# Shaping a minibinder against a BetI-type repressor domain

The surface covered by this binder was mostly helical, with leucines and phenylalanines set among polar and charged side chains. It belonged to a BetI-type transcriptional repressor C-terminal domain-containing protein from a Pseudonocardiales bacterium.

Target sequence: MGARRRHAVAREAAFLDGLVDAQLEFIRQLPMHRREELAEALAVLVMLAQDHRYRAQGWISRRELRHRIGRALAGLDALLGVPGTAAAVLPQR

Starting minibinder, 93 residues: SRREEGVELVRRRLRGEPDPEVEAVLDAIFAAPADAPLSSPSGRETYRIYRLVWSRVFYDLLEVAGRSPDPARALERIRRAYVRSARRLAASL

The predicted pose of the binder on its target:
């Protein structure tokens, strides 16, 4: 993997870490049960930032990173539920 | 009253009505330079993750602030802090 691509992936890891840090300052103001739900979501982001660092180090493939991102998105959709899109119906039957 | 204003602001967010100042900051974050690492395929998914987390945490904070002794003050404090954190994160890109 080239140096430019390695730096780009590392910057995405830093962005995810910054997102976690920004949200921690707000989450402390929430009731305990809300903090626990959001902490699970933040843990997903912490692991995803680490996955980007693994990719930058060449320890996982680009395909594996995309797979982990996809699983993280699915997990976050299940944990958070976006208020503005609550009408979405996951499976069509 | 200030309490009634705070409650109405929370109700508007729960109905999906945007707060123009918050939306402007979110738009600025997602309009990060096209050559930033977040414009890559993994970057698009990272932006989606970002929106899910920020939206959910912000909605939760608005709901809690609406129940505080001084909802309007609590909401104003949260909005200012949220905008400040978002600008700090955007500047780190």

All structures here were predicted, and every judgment of binding was computed from them rather than measured. Each round compared a variant with the working design, the best one up to that point. Target residues are labelled as such, and all others belong to the binder.

## Round 1: Glu45 to Phe and Leu61 to Gly

This pair of helix 3 changes was computed to be unfavorable. Neither the start nor the variant could be placed reliably on the target, so contacts offered no explanation, although glycine generally destabilizes helices.

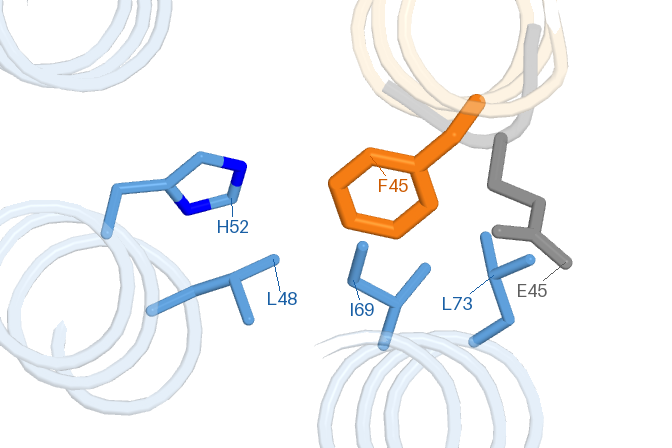
Glu45 to Phe near target Ile69 and Leu73, with the old side chain gray, the new one orange and target residues blue. In every panel, a dashed line is a polar contact in that particular model; some don't hold up in repeat predictions, and the text doesn't count them.

## Round 2: Tyr50 to Val

Replacing this helix 3 tyrosine with the smaller valine was computed to be about neutral. The binding arrangement remained uncertain, and Tyr50 stayed.

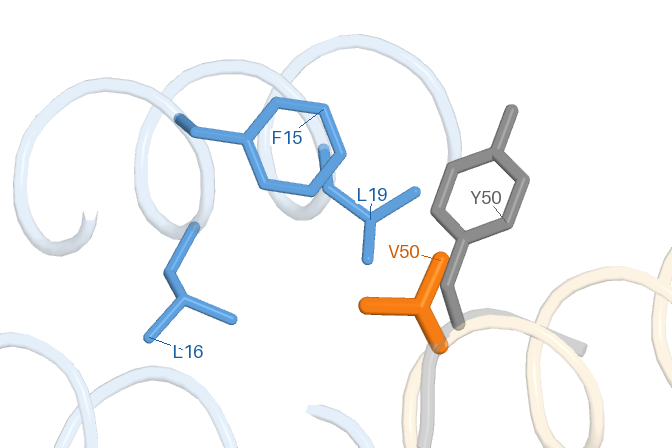
Tyr50 to Val beside target Phe15, Leu16 and Leu19.

## Round 3: Asp60 to Tyr

Tyrosine at position 60 was computed to be unfavorable. A small acid on helix 3 became a bulky aromatic, but neither model was dependable enough to assign contacts.

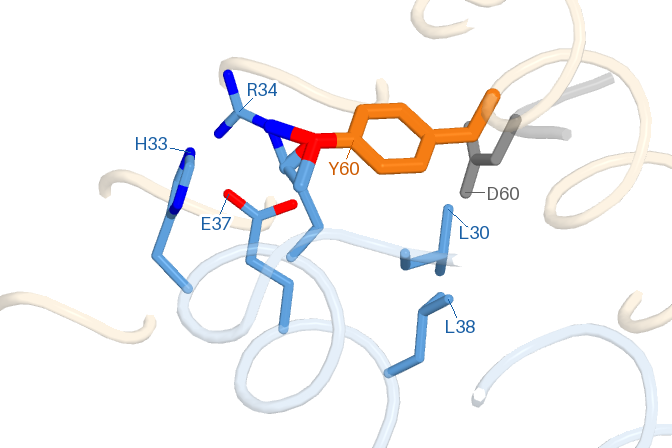
Asp60 to Tyr near target Leu30, Arg34 and Glu37.

## Round 4: Arg56 to His

Changing Arg56 to His, also on helix 3, was computed to be unfavorable. Histidine is shorter and mostly uncharged, but with the docking unresolved, the cause was unclear.

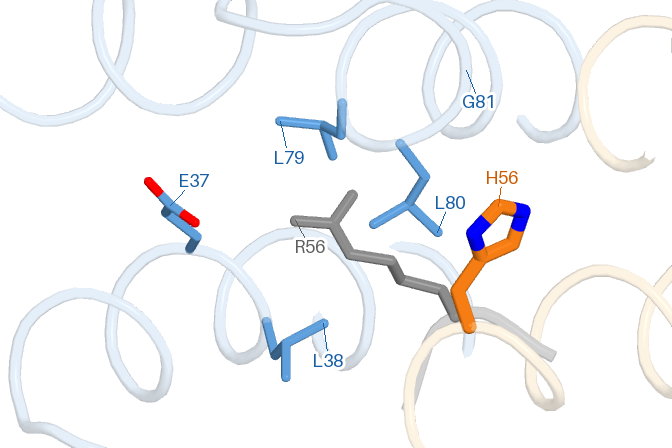
Arg56 to His near target Glu37 and Leu80.

## Round 5: Tyr82 to Ser

On helix 4, serine in place of Tyr82 was computed to be unfavorable. The loss of nonpolar bulk may have mattered, though there were no trustworthy contacts to check. The start remained the working design.

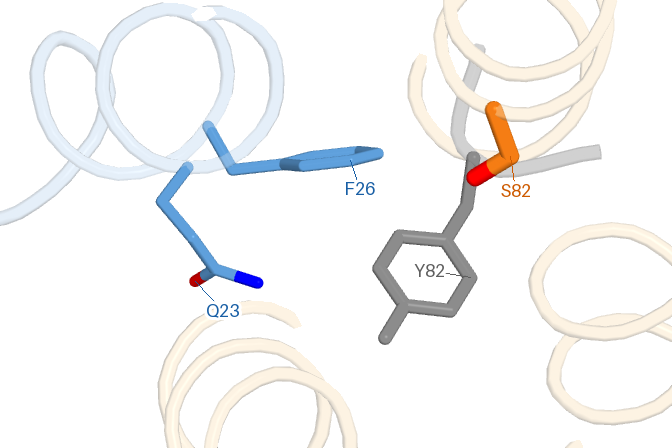
Tyr82 to Ser beside target Gln23 and Phe26.

## Round 6: Glu45 to Asp and Leu89 to Asn

Together, these changes were computed to be favorable, and both were carried forward. The binder now had a well-defined placement, with Asp45 on helix 3 against target Ile69 and Asn89 on helix 4 against target Phe15. Neither change was tested alone, so the credit could not be divided.

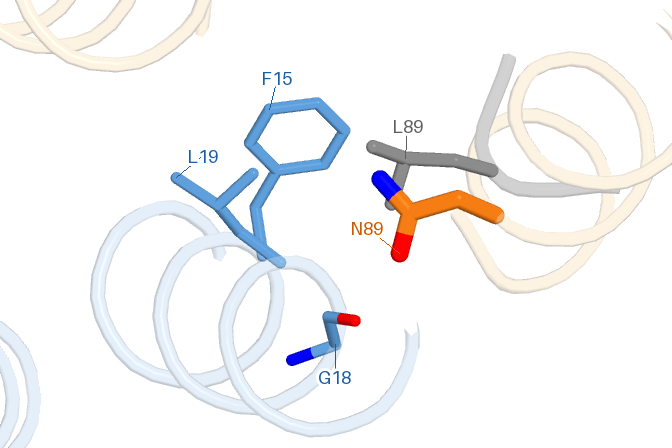
Leu89 to Asn beside target Phe15, Gly18 and Leu19.

## Round 7: Thr46 to Leu

Leucine at position 46 was computed to be strongly favorable and joined the working design. From helix 3, threonine had touched only target Leu16, whereas leucine also reached target Glu12 and Ile69. The longer nonpolar side chain probably filled this space better. Elsewhere, Tyr82 gained contact with target Phe26 and Asn89 with target Leu19, while Pro37, Tyr50 and Val53 gave up some packing.

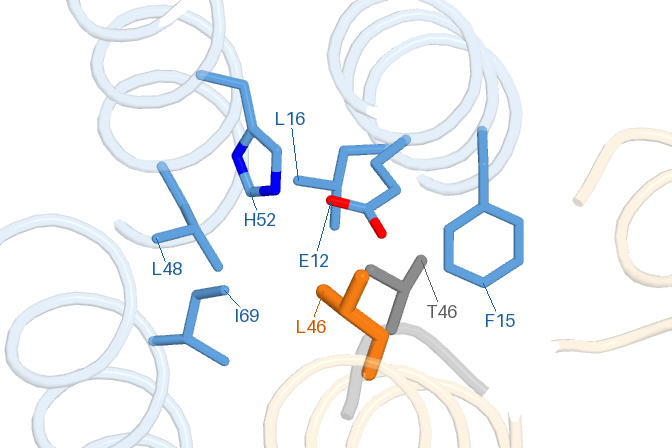
Thr46 to Leu among target Glu12, Leu16 and Ile69.

## Round 8: Leu46 to Glu and Val64 to Phe

This helix 3 combination was computed to be strongly unfavorable. Leu46 had rested against target Glu12, Leu16 and Ile69, and Val64 against target Leu30, but the variant had no reliable placement. An acid may have been a poor match for nonpolar neighbors and target Glu12, or Phe64 may have been too large.

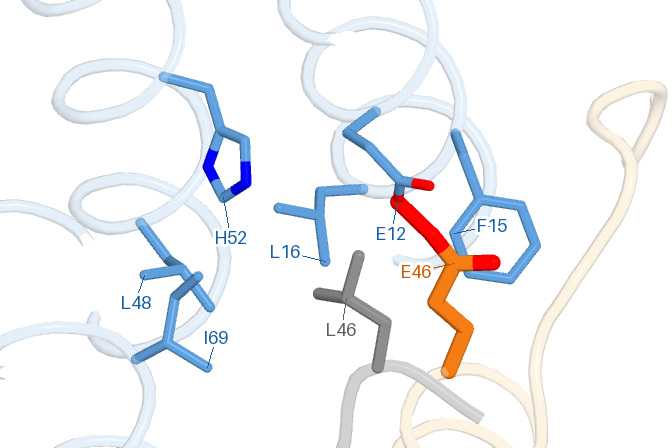
Leu46 to Glu near target Glu12, Leu16 and Ile69.

## Round 9: Arg3 to Glu and Ile29 to Leu

The two changes, on helices 1 and 2 respectively, were computed to be unfavorable. Neither position touched the target consistently, before or after. Asp45 lost contact with target Ile69, suggesting an indirect effect that the contacts did not explain.

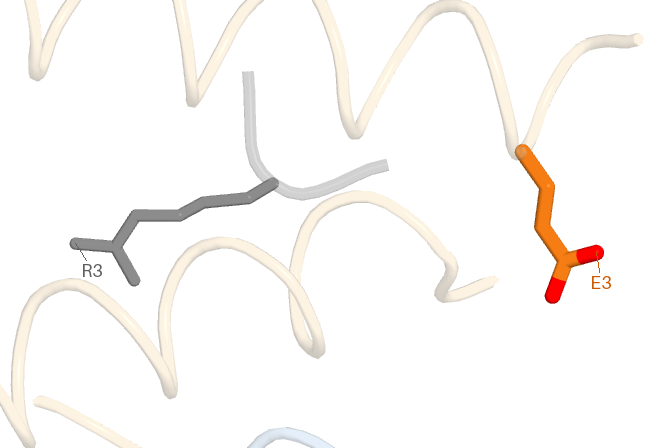
Arg3 to Glu, with the old binder overlaid on the new pose and no target residue close enough to draw.

## Round 10: Tyr82 to Met

Methionine at position 82 was computed to be favorable and was kept. Like tyrosine, it lay against target Phe26. Trp54 gained contact with target Gln23, while Leu46 parted from target Ile69 and Leu52 from target Leu80. A flexible nonpolar chain may have fitted the target's ring better than tyrosine, while supplying bulk that serine lacked.

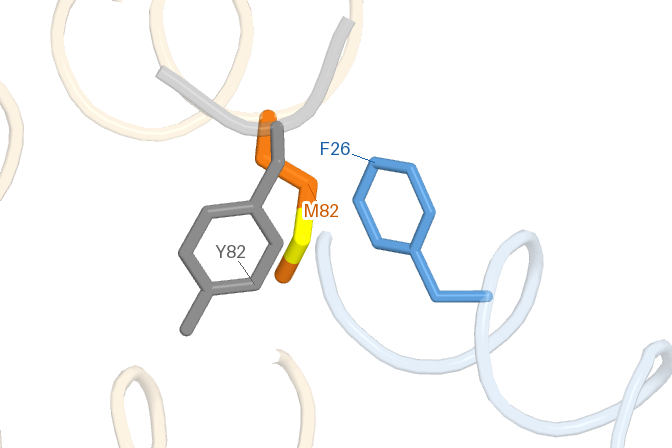
Tyr82 to Met beside target Phe26.

## Round 11: Arg48 to Ile

Exchanging Arg48 for isoleucine was computed to be strongly unfavorable. From helix 3, arginine had leaned on target Leu73, whereas isoleucine only grazed target Leu73, Ala88 and Val89. The binder shifted, and Asp60 lost its packing against target Arg34. Arginine's reach or charge may have helped set the orientation.

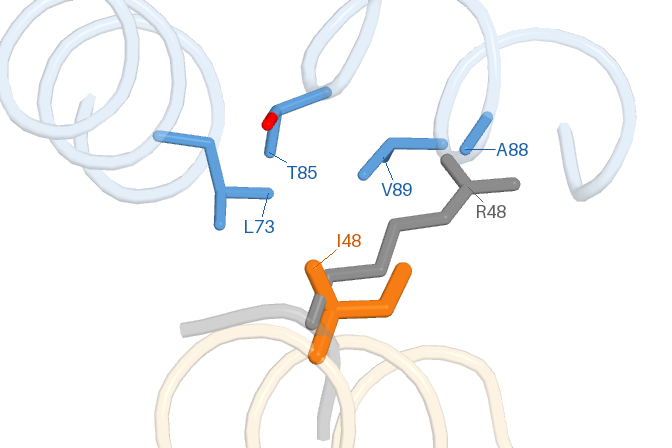
Arg48 to Ile near target Leu73, Ala88 and Val89.

## Round 12: Trp54 to Tyr

The change from Trp54 to Tyr on helix 3 was computed to be unfavorable. Tryptophan had spanned target Leu19, Ala22, Gln23 and Phe26, but tyrosine reached only target Leu19 and Gln23, suggesting that the patch suited the broader ring. Asn89 also moved its hydrogen bond from the backbone of target Phe15 to that of target Leu19, and the Leu93 backbone lost its bond to target Arg11.

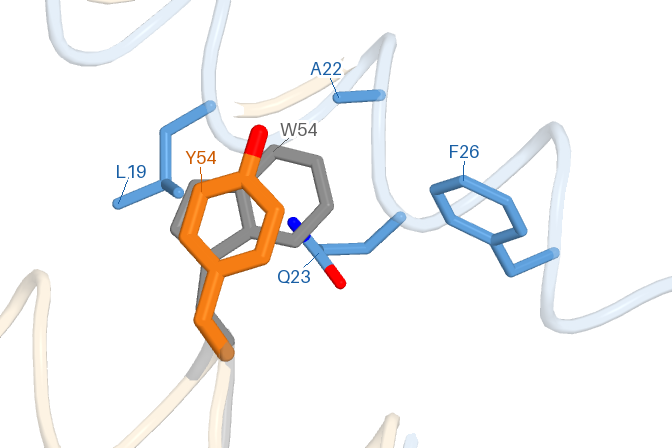
Trp54 to Tyr among target Leu19, Ala22, Gln23 and Phe26.

## Round 13: Asp60 to Trp

Placing tryptophan at position 60 was computed to be unfavorable. Aspartate had touched target Leu30 and formed a salt bridge with target Arg34. Tryptophan touched both, plus target Glu37, Leu38 and Leu80, but could not form that bridge. The binder shifted, and the bridge between Arg56 and target Glu37 also broke. Since tyrosine had fared poorly too, charge or compactness probably mattered more here than added packing.

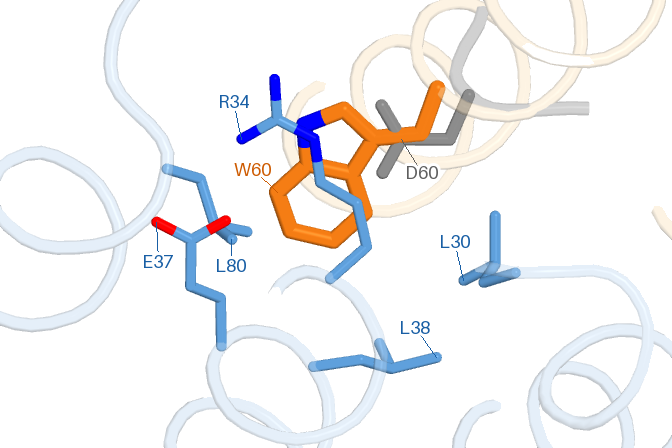
Asp60 to Trp among target Leu30, Arg34, Glu37, Leu38 and Leu80.

## Round 14: Leu46 to Val and Leu93 to Phe

These changes were jointly computed to be unfavorable. Val46 met target Phe15 and Ile69 instead of target Glu12 and Leu16. At the binder's tail, Phe93 preserved leucine's contacts and added packing against target Arg11. Valine, like threonine, may have been too short, but its effect was not isolated.

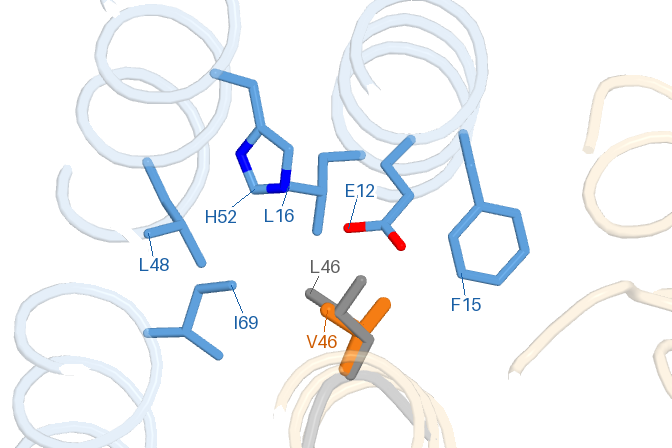
Leu46 to Val among target Glu12, Phe15, Leu16 and Ile69.

## Round 15: Ile49 to Trp

Tryptophan in place of Ile49 was computed to be strongly unfavorable. This helix 3 isoleucine had nestled against target Leu73 and Leu76, and the variant no longer docked convincingly. The double ring was probably too large for that space.

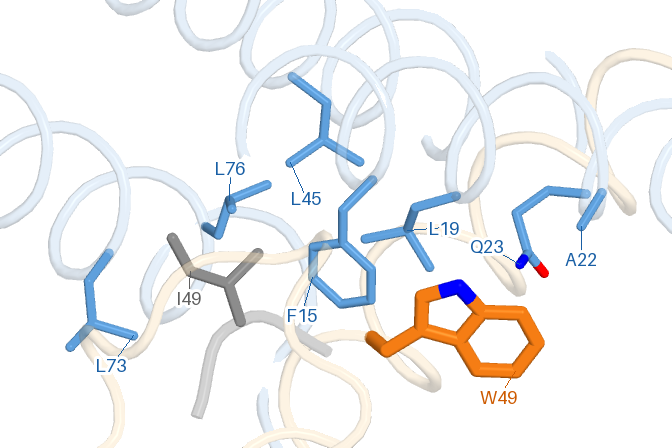
Ile49 to Trp near target Leu19, Leu73 and Leu76, with the variant overlaid on the earlier design's pose.

## Round 16: Arg56 to Met and Ser85 to Arg

The net effect of this pair was computed to be about neutral, and neither change was kept. Met56 still touched target Leu80 but lacked arginine's hydrogen bond to that backbone, its salt bridge with target Glu37 and its like charge near target Arg34. On helix 4, Arg85 retained contact with target Phe26 and added a bridge to target Glu25, while Glu63 lost its bridge to target Arg34. Gains and losses may have cancelled.

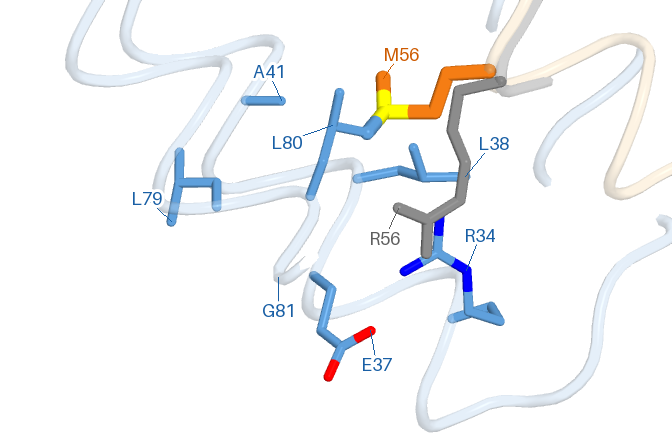
Arg56 to Met near target Arg34, Glu37 and Leu80.

## Round 17: Asp45 to Gln and Leu52 to Ile

These helix 3 changes were computed to make little difference, so the working design stood. Gln45 touched target Ile69 and Leu73 as aspartate had, while Ile52 traded target Leu76 and Asp77 for target Leu80. Both positions appeared to have some latitude, at least in combination.

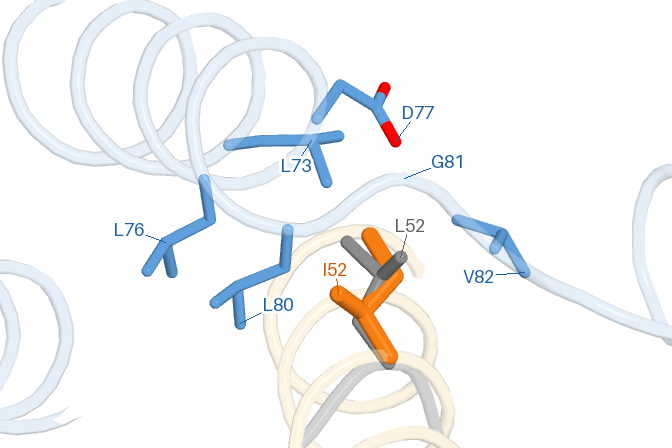
Leu52 to Ile near target Leu76, Asp77 and Leu80.

## Round 18: Arg48 to Leu

Leucine at position 48 was computed to be strongly unfavorable. It preserved the contact with target Leu73, yet the binder moved, bringing Leu52 onto target Leu80 and separating Leu93 from target Glu12. As with isoleucine, lost length or charge was a plausible cause, though the contacts did not explain so large a penalty.

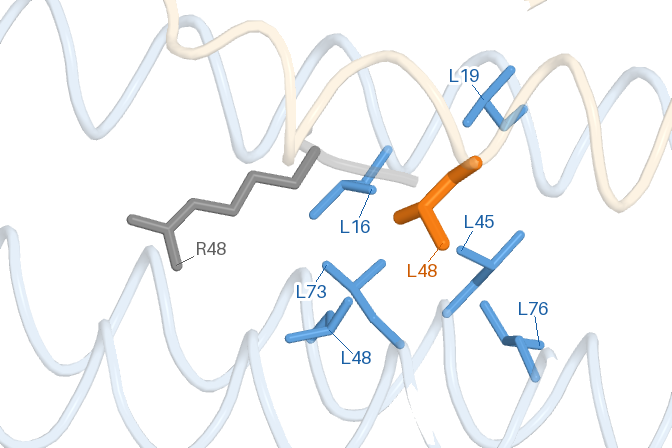
Arg48 to Leu near target Leu73 and Leu76, with the old binder overlaid on the new pose.

## The resulting design

The best design came from round 10 and carried Glu45 to Asp, Thr46 to Leu, Tyr82 to Met and Leu89 to Asn. It was computed to be far more favorable than the start, with a confidently predicted interface.

Final sequence: SRREEGVELVRRRLRGEPDPEVEAVLDAIFAAPADAPLSSPSGRDLYRIYRLVWSRVFYDLLEVAGRSPDPARALERIRRAMVRSARRNAASL

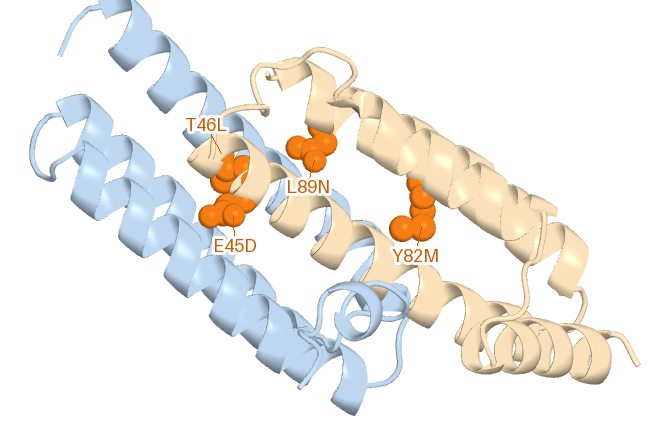
The final complex, with the target pale blue, the binder pale orange and side chains that differ from the start as orange spheres.

## What this target wants from a binder

The predictions favored an interface carried by helix 3, with nonpolar side chains sized to their sites: leucine at 46 against target Leu16, compact isoleucine at 49 against target Leu73 and Leu76, and broad tryptophan at 54 spanning target Leu19 to Phe26. Helix 4 supported it with flexible Met82 on target Phe26 and polar Asn89 bonded to the backbone of target Phe15, although Asn89 was favored only as a pair with Asp45.

The models also preferred arginine at 48 and a small acid at 60 facing target Arg34. They argued against branched nonpolar residues at 48, aromatics at 60, tryptophan at 49 and a smaller ring at 54. On the weaker evidence of paired changes, they also disfavored a short or acidic side chain at 46.